# A helical minibinder against a Caulobacter winged helix protein

A surface that mixes aromatic and aliphatic side chains with hydroxyls and charges poses a problem of chemical matching: a partner must cover the nonpolar parts while accommodating the polar ones. Here that surface belongs to a winged helix DNA-binding protein from Caulobacter, and the partner is a 68-residue, two-helix minibinder. All structures and binding changes come from computer prediction, not laboratory measurement.

Target sequence, possibly a single domain: MTGSTMRSWSSPGAATTLESFAGFLLAMTSITPPRASARQMLAFCIVAMANIRNESINLADLMTAGGDDGDGKAILGRSIERTFGLFMEPTRQNPDGLGWVTQELDPDDRRKKYLKLTEKGWEAVATIAEGTWRAS

Starting binder: MSLSSSGEIREIVIALKAQIALLEGLVERAEREKESGGEEESEIDEEDIKIIKHMIRQSRRLLDRLMS

The predicted pose of the binder on its target:
């Protein structure tokens, strides 16, 4: 690391970006189990973004929104239905669910289920958002 | 920026995408509240919106470099 590189990283824009990212990671890890993965974090944030925008999102939409990695493979693959269970309401098969997200049935198509934030989910979003952009 | 391994780079990329998604949601909500002429004082004002938009742009540049 040279002095010119240190100047680049000390610019206000670069410092703010790293501080925000660190704040995001700190906030997320403070309210999730220690083993929560980056893919789970991404999946939750996509669902949160859709809910903030007042847009409907189902599991298929979520997998599409996750995009592909550098090898053209979906980042949120088939396993997301199981691993997203971390954020869902607890069930007999998944008792450790955080209860941040629930499924609501589409009134016009009974086979479609939408992912909606619960009260606990909105509280989680508020915590993460505060850590993300208000970290100083 | 050079990182230690592709697996670690991939995890950083995924987490960065998650952060960007959240920031985009926050900006859109704040802009919607401002456009509706809200009487309530928004938690995110115009200067904050500019800061968050700047964060999104810089984070996307970093994302592009990490994915290249």
């Amino acid at each position: 690391m040279t002095g010119s590189t240190m100047r680049s990283w000390s610019s206000p824009g670069a410092a703010t970006t790293l501080e925000s990212f660190a704040g995001f990671l700190l906030a997320m890890t403070s309210i999730t189990p220690p083993r929560a993965s980056a893919r789970q974090m991404l999946a939750f944030c996509i669902v949160a973004m859709a809910n903030i925008r007042n847009e409907s999102i189902n599991l298929a939409d979520l997998m599409t929104a996750g995009g592909d990695d550098g090898d053209g493979k979906a980042i949120l693959g088939r396993s997301i239905e199981r691993t997203f269970g971390l954020f869902m309401e607890p069930t007999r098969q998944n008792p450790d669910g955080l209860g941040w997200v629930t499924q609501e049935l589409d009134p016009d198509d009974r086979r479609k289920k939408y992912l909606k934030l619960t009260e606990k989910g909105w509280e989680a979003v508020a915590t993460i958002a505060e850590g993300t952009w208000r970290a100083s | 920026m050079s990182l230690s391994s592709s697996g670690e780079i991939r995890e950083i990329v995924i987490a960065l995408k998650a952060q960007i998604a959240l920031l985009e949601g926050l900006v859109e909500r704040a802009e919607r509240e401002k456009e509706s002429g809200g009487e309530e004082e928004s938690e995110i004002d115009e200067e904050d919106i500019k800061i968050i938009k700047h964060m999104i742009r810089q984070s996307r540049r970093l994302l592009d470099r990490l994915m290249s």

The binder's first helix lies along the target's Phe21, Phe24, Leu42 and Cys45, while its second passes Thr17 and Trp133. Each trial mutates the running best.

## Trial 1: E43L

The binder's Glu43, in the second helix, forms a backbone hydrogen bond with the target's Arg134. Binding is predicted to stay about level with leucine. The bond persists, as expected when the binder's contribution comes from its main chain, and the mutation is not kept.

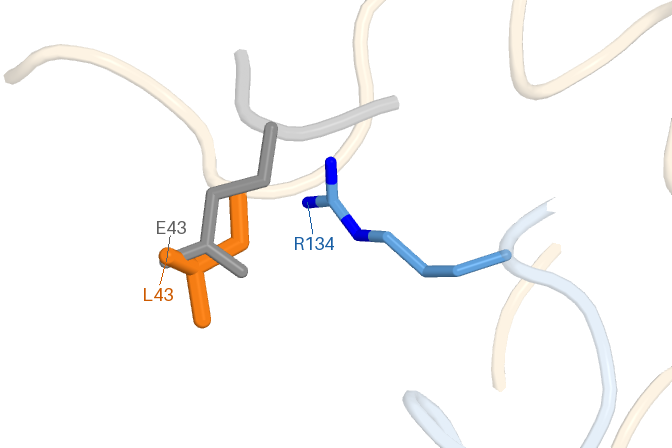
E43L near the target's Arg134, with the old side chain gray, the new one orange and target residues blue. Only one of the repeated predictions is pictured each time, with dashes for its possible hydrogen bonds; some don't hold up in repeat predictions, and the text doesn't count them.

## Trial 2: M55N

Met55, also in the binder's second helix, rests against the target's Trp133. With asparagine, modelled target engagement improves greatly, and this variant becomes the running best. Asn55 gives up the tryptophan contact and hydrogen-bonds to the target's Ser20 and Thr16 backbone. A short amide probably suits these polar groups better than a flexible, nonpolar chain.

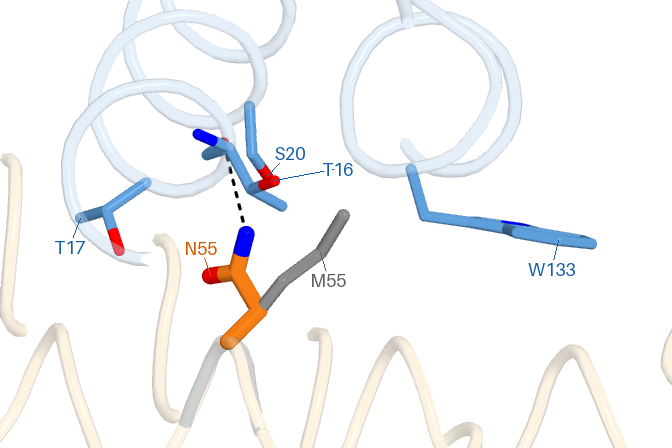
M55N with the target's Thr16, Thr17, Ser20 and Trp133.

## Trial 3: L16F

In the binder's first helix, Leu16 lies against the target's Phe21. L16F is predicted to be a neutral change and is set aside. Phe16 keeps that partner, and the binder's Ala21 gains contact with the target's Ile46. Leucine apparently supplies enough nonpolar surface already.

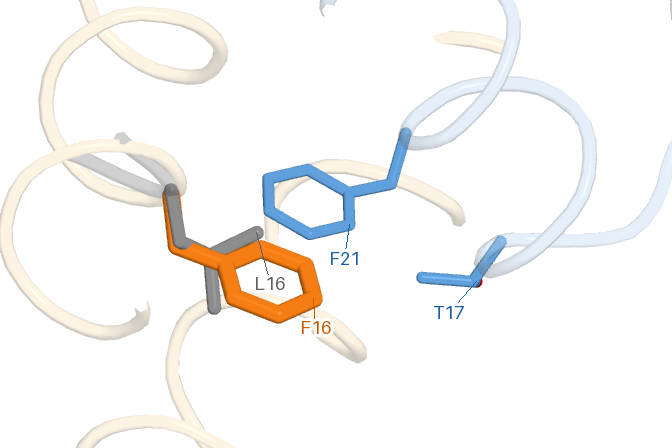
L16F beside the target's Thr17 and Phe21.

## Trial 4: S59G

Ser59 of the binder's second helix only grazes the target's Thr17. In the S59G variant, the computed interaction is essentially preserved, and serine stays. Gly59 remains marginal, while the binder's Gln58 now meets Thr17. The serine hydroxyl seems to contribute little.

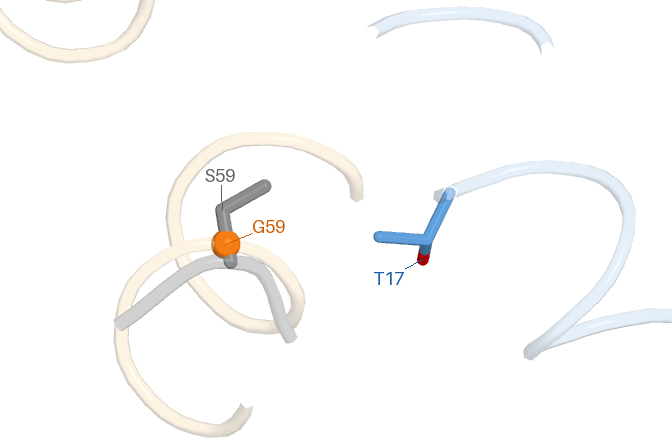
S59G near the target's Thr17.

## Trial 5: L23H

The binder's first-helix Leu23 contacts the target's Thr132. Histidine moves predicted binding in neither direction and is not adopted. His23 keeps the contact and adds a hydrogen bond to Thr132, while the binder's Leu22 reaches the target's Cys45. The new bond may merely repay the cost of taking polar groups out of water.

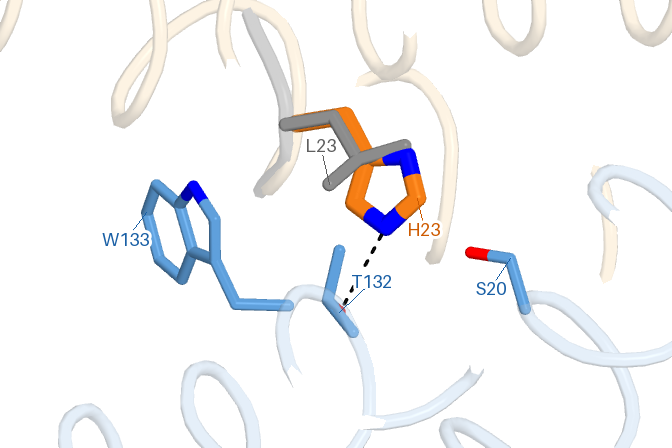
L23H with the target's Ser20, Thr132 and Trp133.

## Trial 6: E11F

Glu11, early in the binder's first helix, forms a salt bridge with the target's Arg39 in the starting design, but in the running best it only brushes Ala38. Phenylalanine reduces modelled engagement sharply and is rejected. No reliable bound arrangement emerges. Losing a negative charge near Arg39, or adding bulk, could matter, but so faint a contact does not explain the result.

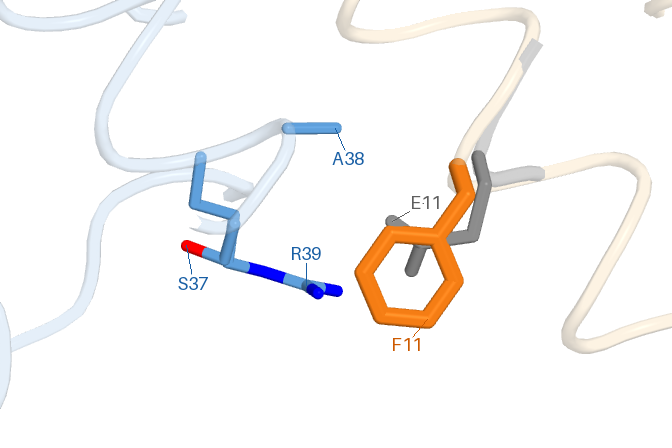
E11F, overlaid on the earlier design's pose, with the target's Ser37, Ala38 and Arg39.

## Trial 7: I14M

The binder's first-helix Ile14 nestles among the target's Ala38, Arg39, Leu42 and Ile75. I14M is predicted to be a worse binder, so isoleucine stays. Met14 retains these partners. Elsewhere, the binder's Lys17 gains contact with the target's Leu42 and a hydrogen bond to the Gly66 backbone, while the binder's His54 leaves the target's Gly13. The branched, less flexible isoleucine may fit more snugly, although the contacts do not settle this.

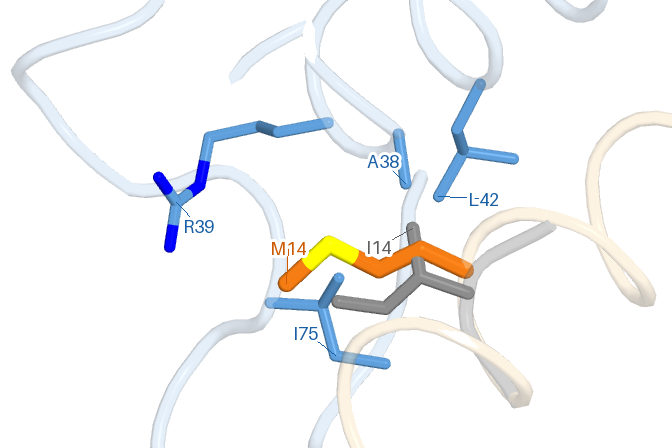
I14M among the target's Ala38, Arg39, Leu42 and Ile75.

## Trial 8: Q19F

Gln19, midway along the binder's first helix, hydrogen-bonds to the target's Ser20 and touches Phe21, Phe24 and Thr132. In the Q19F variant, the predicted interaction is strengthened, and the mutation joins M55N in the running best. Phe19 lies against Ser20, Phe21 and Phe24. Packing among aromatic rings probably outweighs the lost hydrogen bond, along with the lapsed contacts from the binder's Leu23 to Thr132 and Asp48 to Trp133.

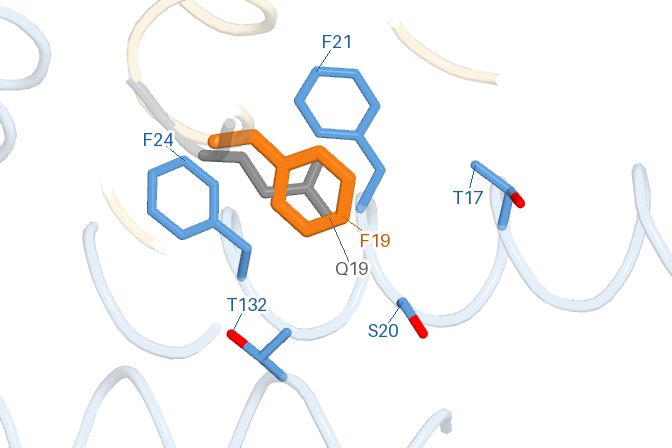
Q19F with the target's Thr17, Ser20, Phe21, Phe24 and Thr132.

## Trial 9: S59F

The binder's Ser59 still sits at the fringe of the target's Thr17. With phenylalanine, predicted binding falls steeply, and serine is retained. The variant has no dependable docking position. Since glycine is tolerated here, crowding by the ring is a likelier cause than loss of the hydroxyl.

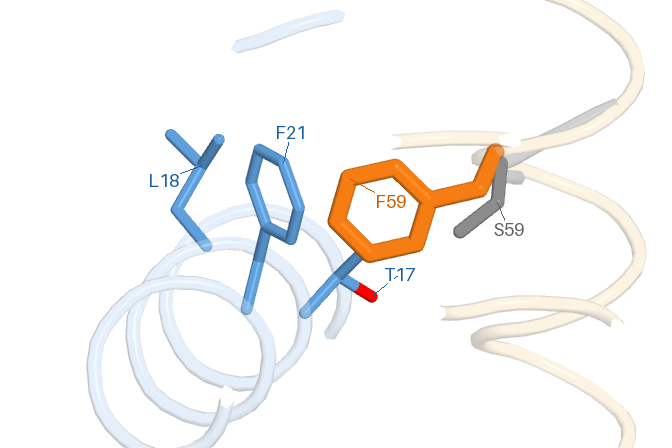
S59F near the target's Thr17, Leu18 and Phe21.

## Trial 10: K17E

Lys17, in the binder's first helix, leans on the target's Leu42 and Ile75. Glutamate leaves computed engagement far below the running best and is discarded. The complex cannot be placed with confidence. Glutamate shortens the hydrocarbon stretch available for packing and puts negative charge near the target's acidic Asp68–Asp69 loop, either of which could be costly.

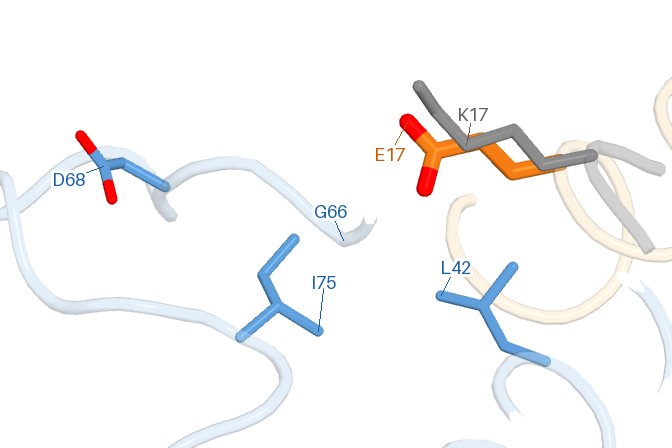
K17E with the target's Leu42, Gly66, Asp68 and Ile75.

## Trial 11: F19L

The binder's Phe19 covers the target's Ser20, Phe21 and Phe24. F19L is predicted to bind far worse and is dropped. Leu19 keeps the aromatic partners but loses Ser20, and the binder's Asn55 stops packing against Thr17. New contacts from the binder's Ile12, Arg32 and Asp48 do not compensate. Leucine offers neither phenylalanine's flat ring nor glutamine's hydrogen bond, suggesting that hydrophobicity alone is insufficient.

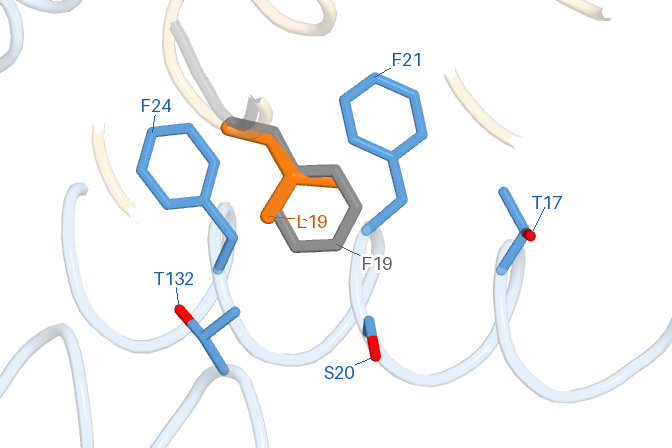
F19L with the target's Thr17, Ser20, Phe21, Phe24 and Thr132.

## Trial 12: A18Y

Ala18, at the middle of the binder's first helix, faces the target's Phe24, Leu42 and Cys45. In the A18Y variant, the modelled interaction is severely weakened, so alanine stays. No convincing complex forms in the prediction. A space that fits a methyl group probably cannot admit a phenol ring.

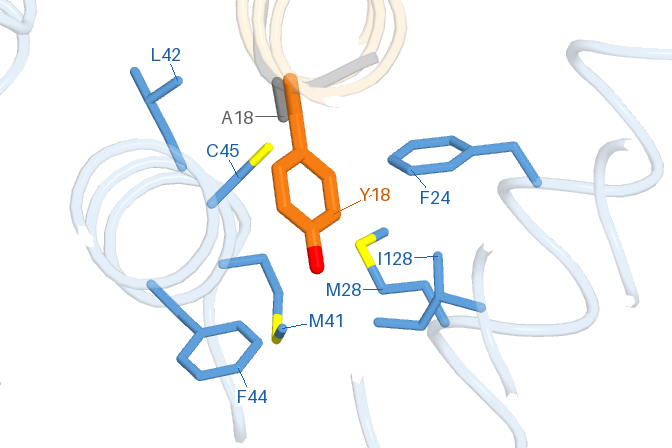
A18Y amid the target's Phe24, Met41, Leu42, Phe44 and Cys45.

## Trial 13: A21S

One turn further along, the binder's Ala21 touches the target's Cys45 and Met49. Serine sends predicted binding sharply downward and is not kept. Ser21 holds Cys45 but loses Met49. The size change is small, so the likely cost is placing a hydroxyl against a nonpolar surface without a hydrogen-bond partner.

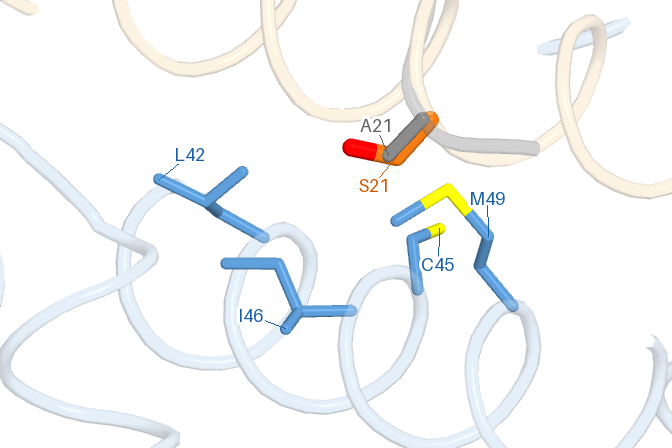
A21S with the target's Leu42, Cys45, Ile46 and Met49.

## Trial 14: L22Q

The neighbouring binder residue, Leu22, sits against the target's Phe24 and Ile128. Modelled engagement is greatly reduced with glutamine, and leucine remains. The variant's placement is uncertain. An amide among these hydrophobic side chains would probably shed water without finding replacement hydrogen bonds.

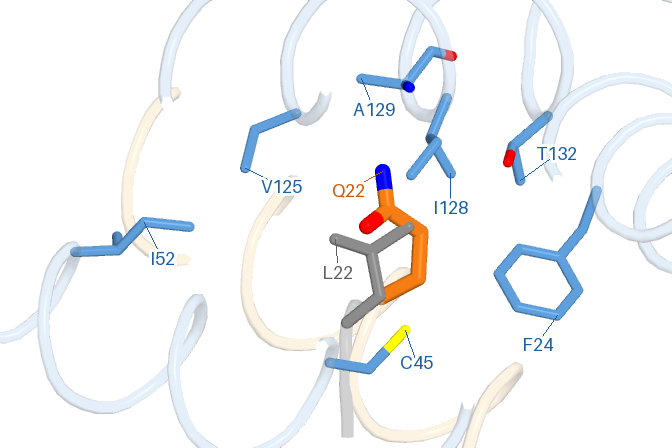
L22Q with the target's Phe24, Val125, Ile128, Ala129 and Thr132.

## Trial 15: A18V

This trial returns to the binder's Ala18, set against the target's Phe24, Leu42 and Cys45. A18V is predicted to be a much worse binder and is rejected. As with tyrosine, no trustworthy pose results. Even modest extra bulk appears excessive, and valine's branching also suits a helix less well.

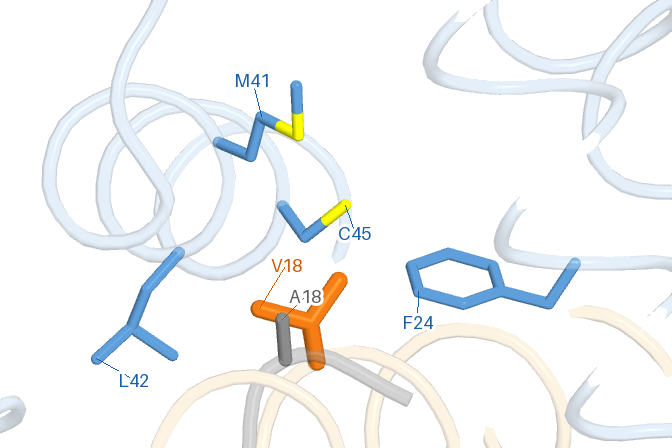
A18V with the target's Phe24, Met41, Leu42 and Cys45.

## Trial 16: F19W

The binder's Phe19 again starts against the target's Ser20, Phe21 and Phe24. In the F19W variant, the computed interaction is greatly weakened, so phenylalanine stays. The binding geometry is left unresolved. The indole is probably too large for a site that accepts glutamine and prefers a single ring.

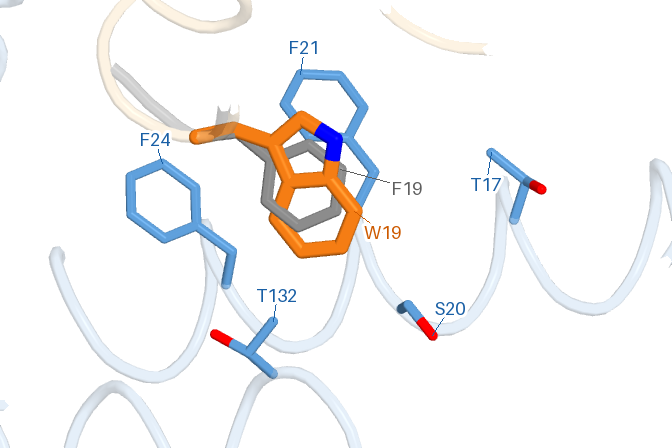
F19W with the target's Thr17, Ser20, Phe21, Phe24 and Thr132.

## Trial 17: D48R

Asp48, in the binder's second helix, has no consistent target contact in the running best. With arginine, predicted binding rises, and the mutation is carried forward. Arg48 only skims the target's Trp133, while the binder's Ala21 gains contact with Ile46. These changes do not clearly explain the gain. Arginine may stabilize the helix or relieve repulsion from nearby acidic binder residues.

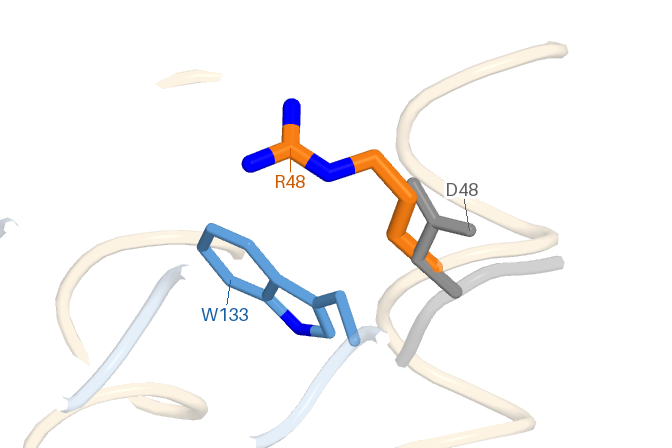
D48R near the target's Trp133.

## Trial 18: G25W

Gly25, in the binder's first helix, lightly touches the target's Met49 and Ile52. Tryptophan greatly reduces modelled engagement and is not retained. No credible bound pose is found. Glycine probably permits a close approach that an indole would obstruct.

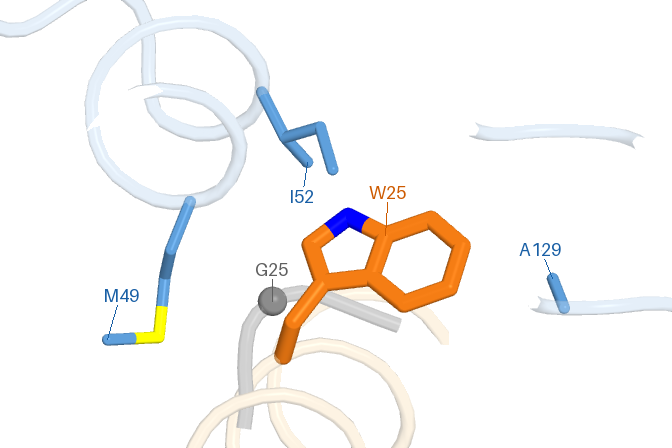
G25W with the target's Met49, Ile52 and Ala129.

## The resulting design

The overall best carries Q19F+D48R+M55N. It is predicted to bind far better than the starting design, with a confidently modelled interface.

Final binder: MSLSSSGEIREIVIALKAFIALLEGLVERAEREKESGGEEESEIDEERIKIIKHNIRQSRRLLDRLMS

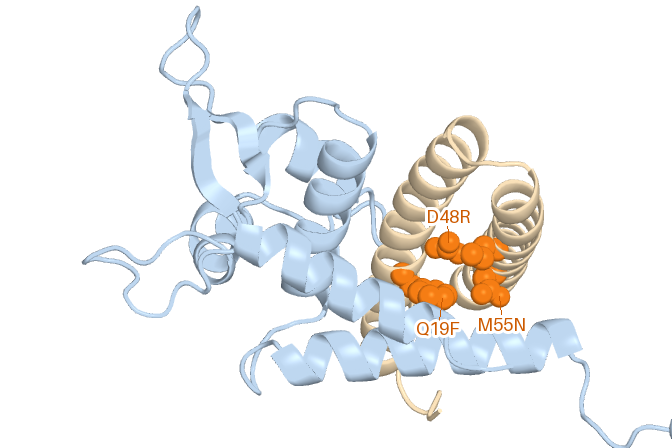
The final complex, with the target pale blue, the binder pale orange and side chains that differ from the start as orange spheres.

## What this target wants

The predictions favor a first helix whose side chains closely match the target's nonpolar surface. On the binder, that means isoleucine at 14 near the target's Leu42 and Ile75, alanines at 18 and 21 against Cys45, and hydrophobic leucine at 22 against Phe24 and Ile128. Position 19 does best with phenylalanine beside the target's Phe21 and Phe24, and position 17 prefers lysine to glutamate.

On the second helix, the predictions favor asparagine at 55, which in the final model hydrogen-bonds to the target's Thr17 and Ser20. Arginine at 48 helps for less certain reasons. Binder positions 16, 23 and 43 tolerate the substitutions tried, without predicted benefit.

The changes to avoid, by these predictions, are added bulk at 18, large rings at 11, 25 and 59, polar groups at 21 and 22, methionine at 14, and leucine or tryptophan at 19.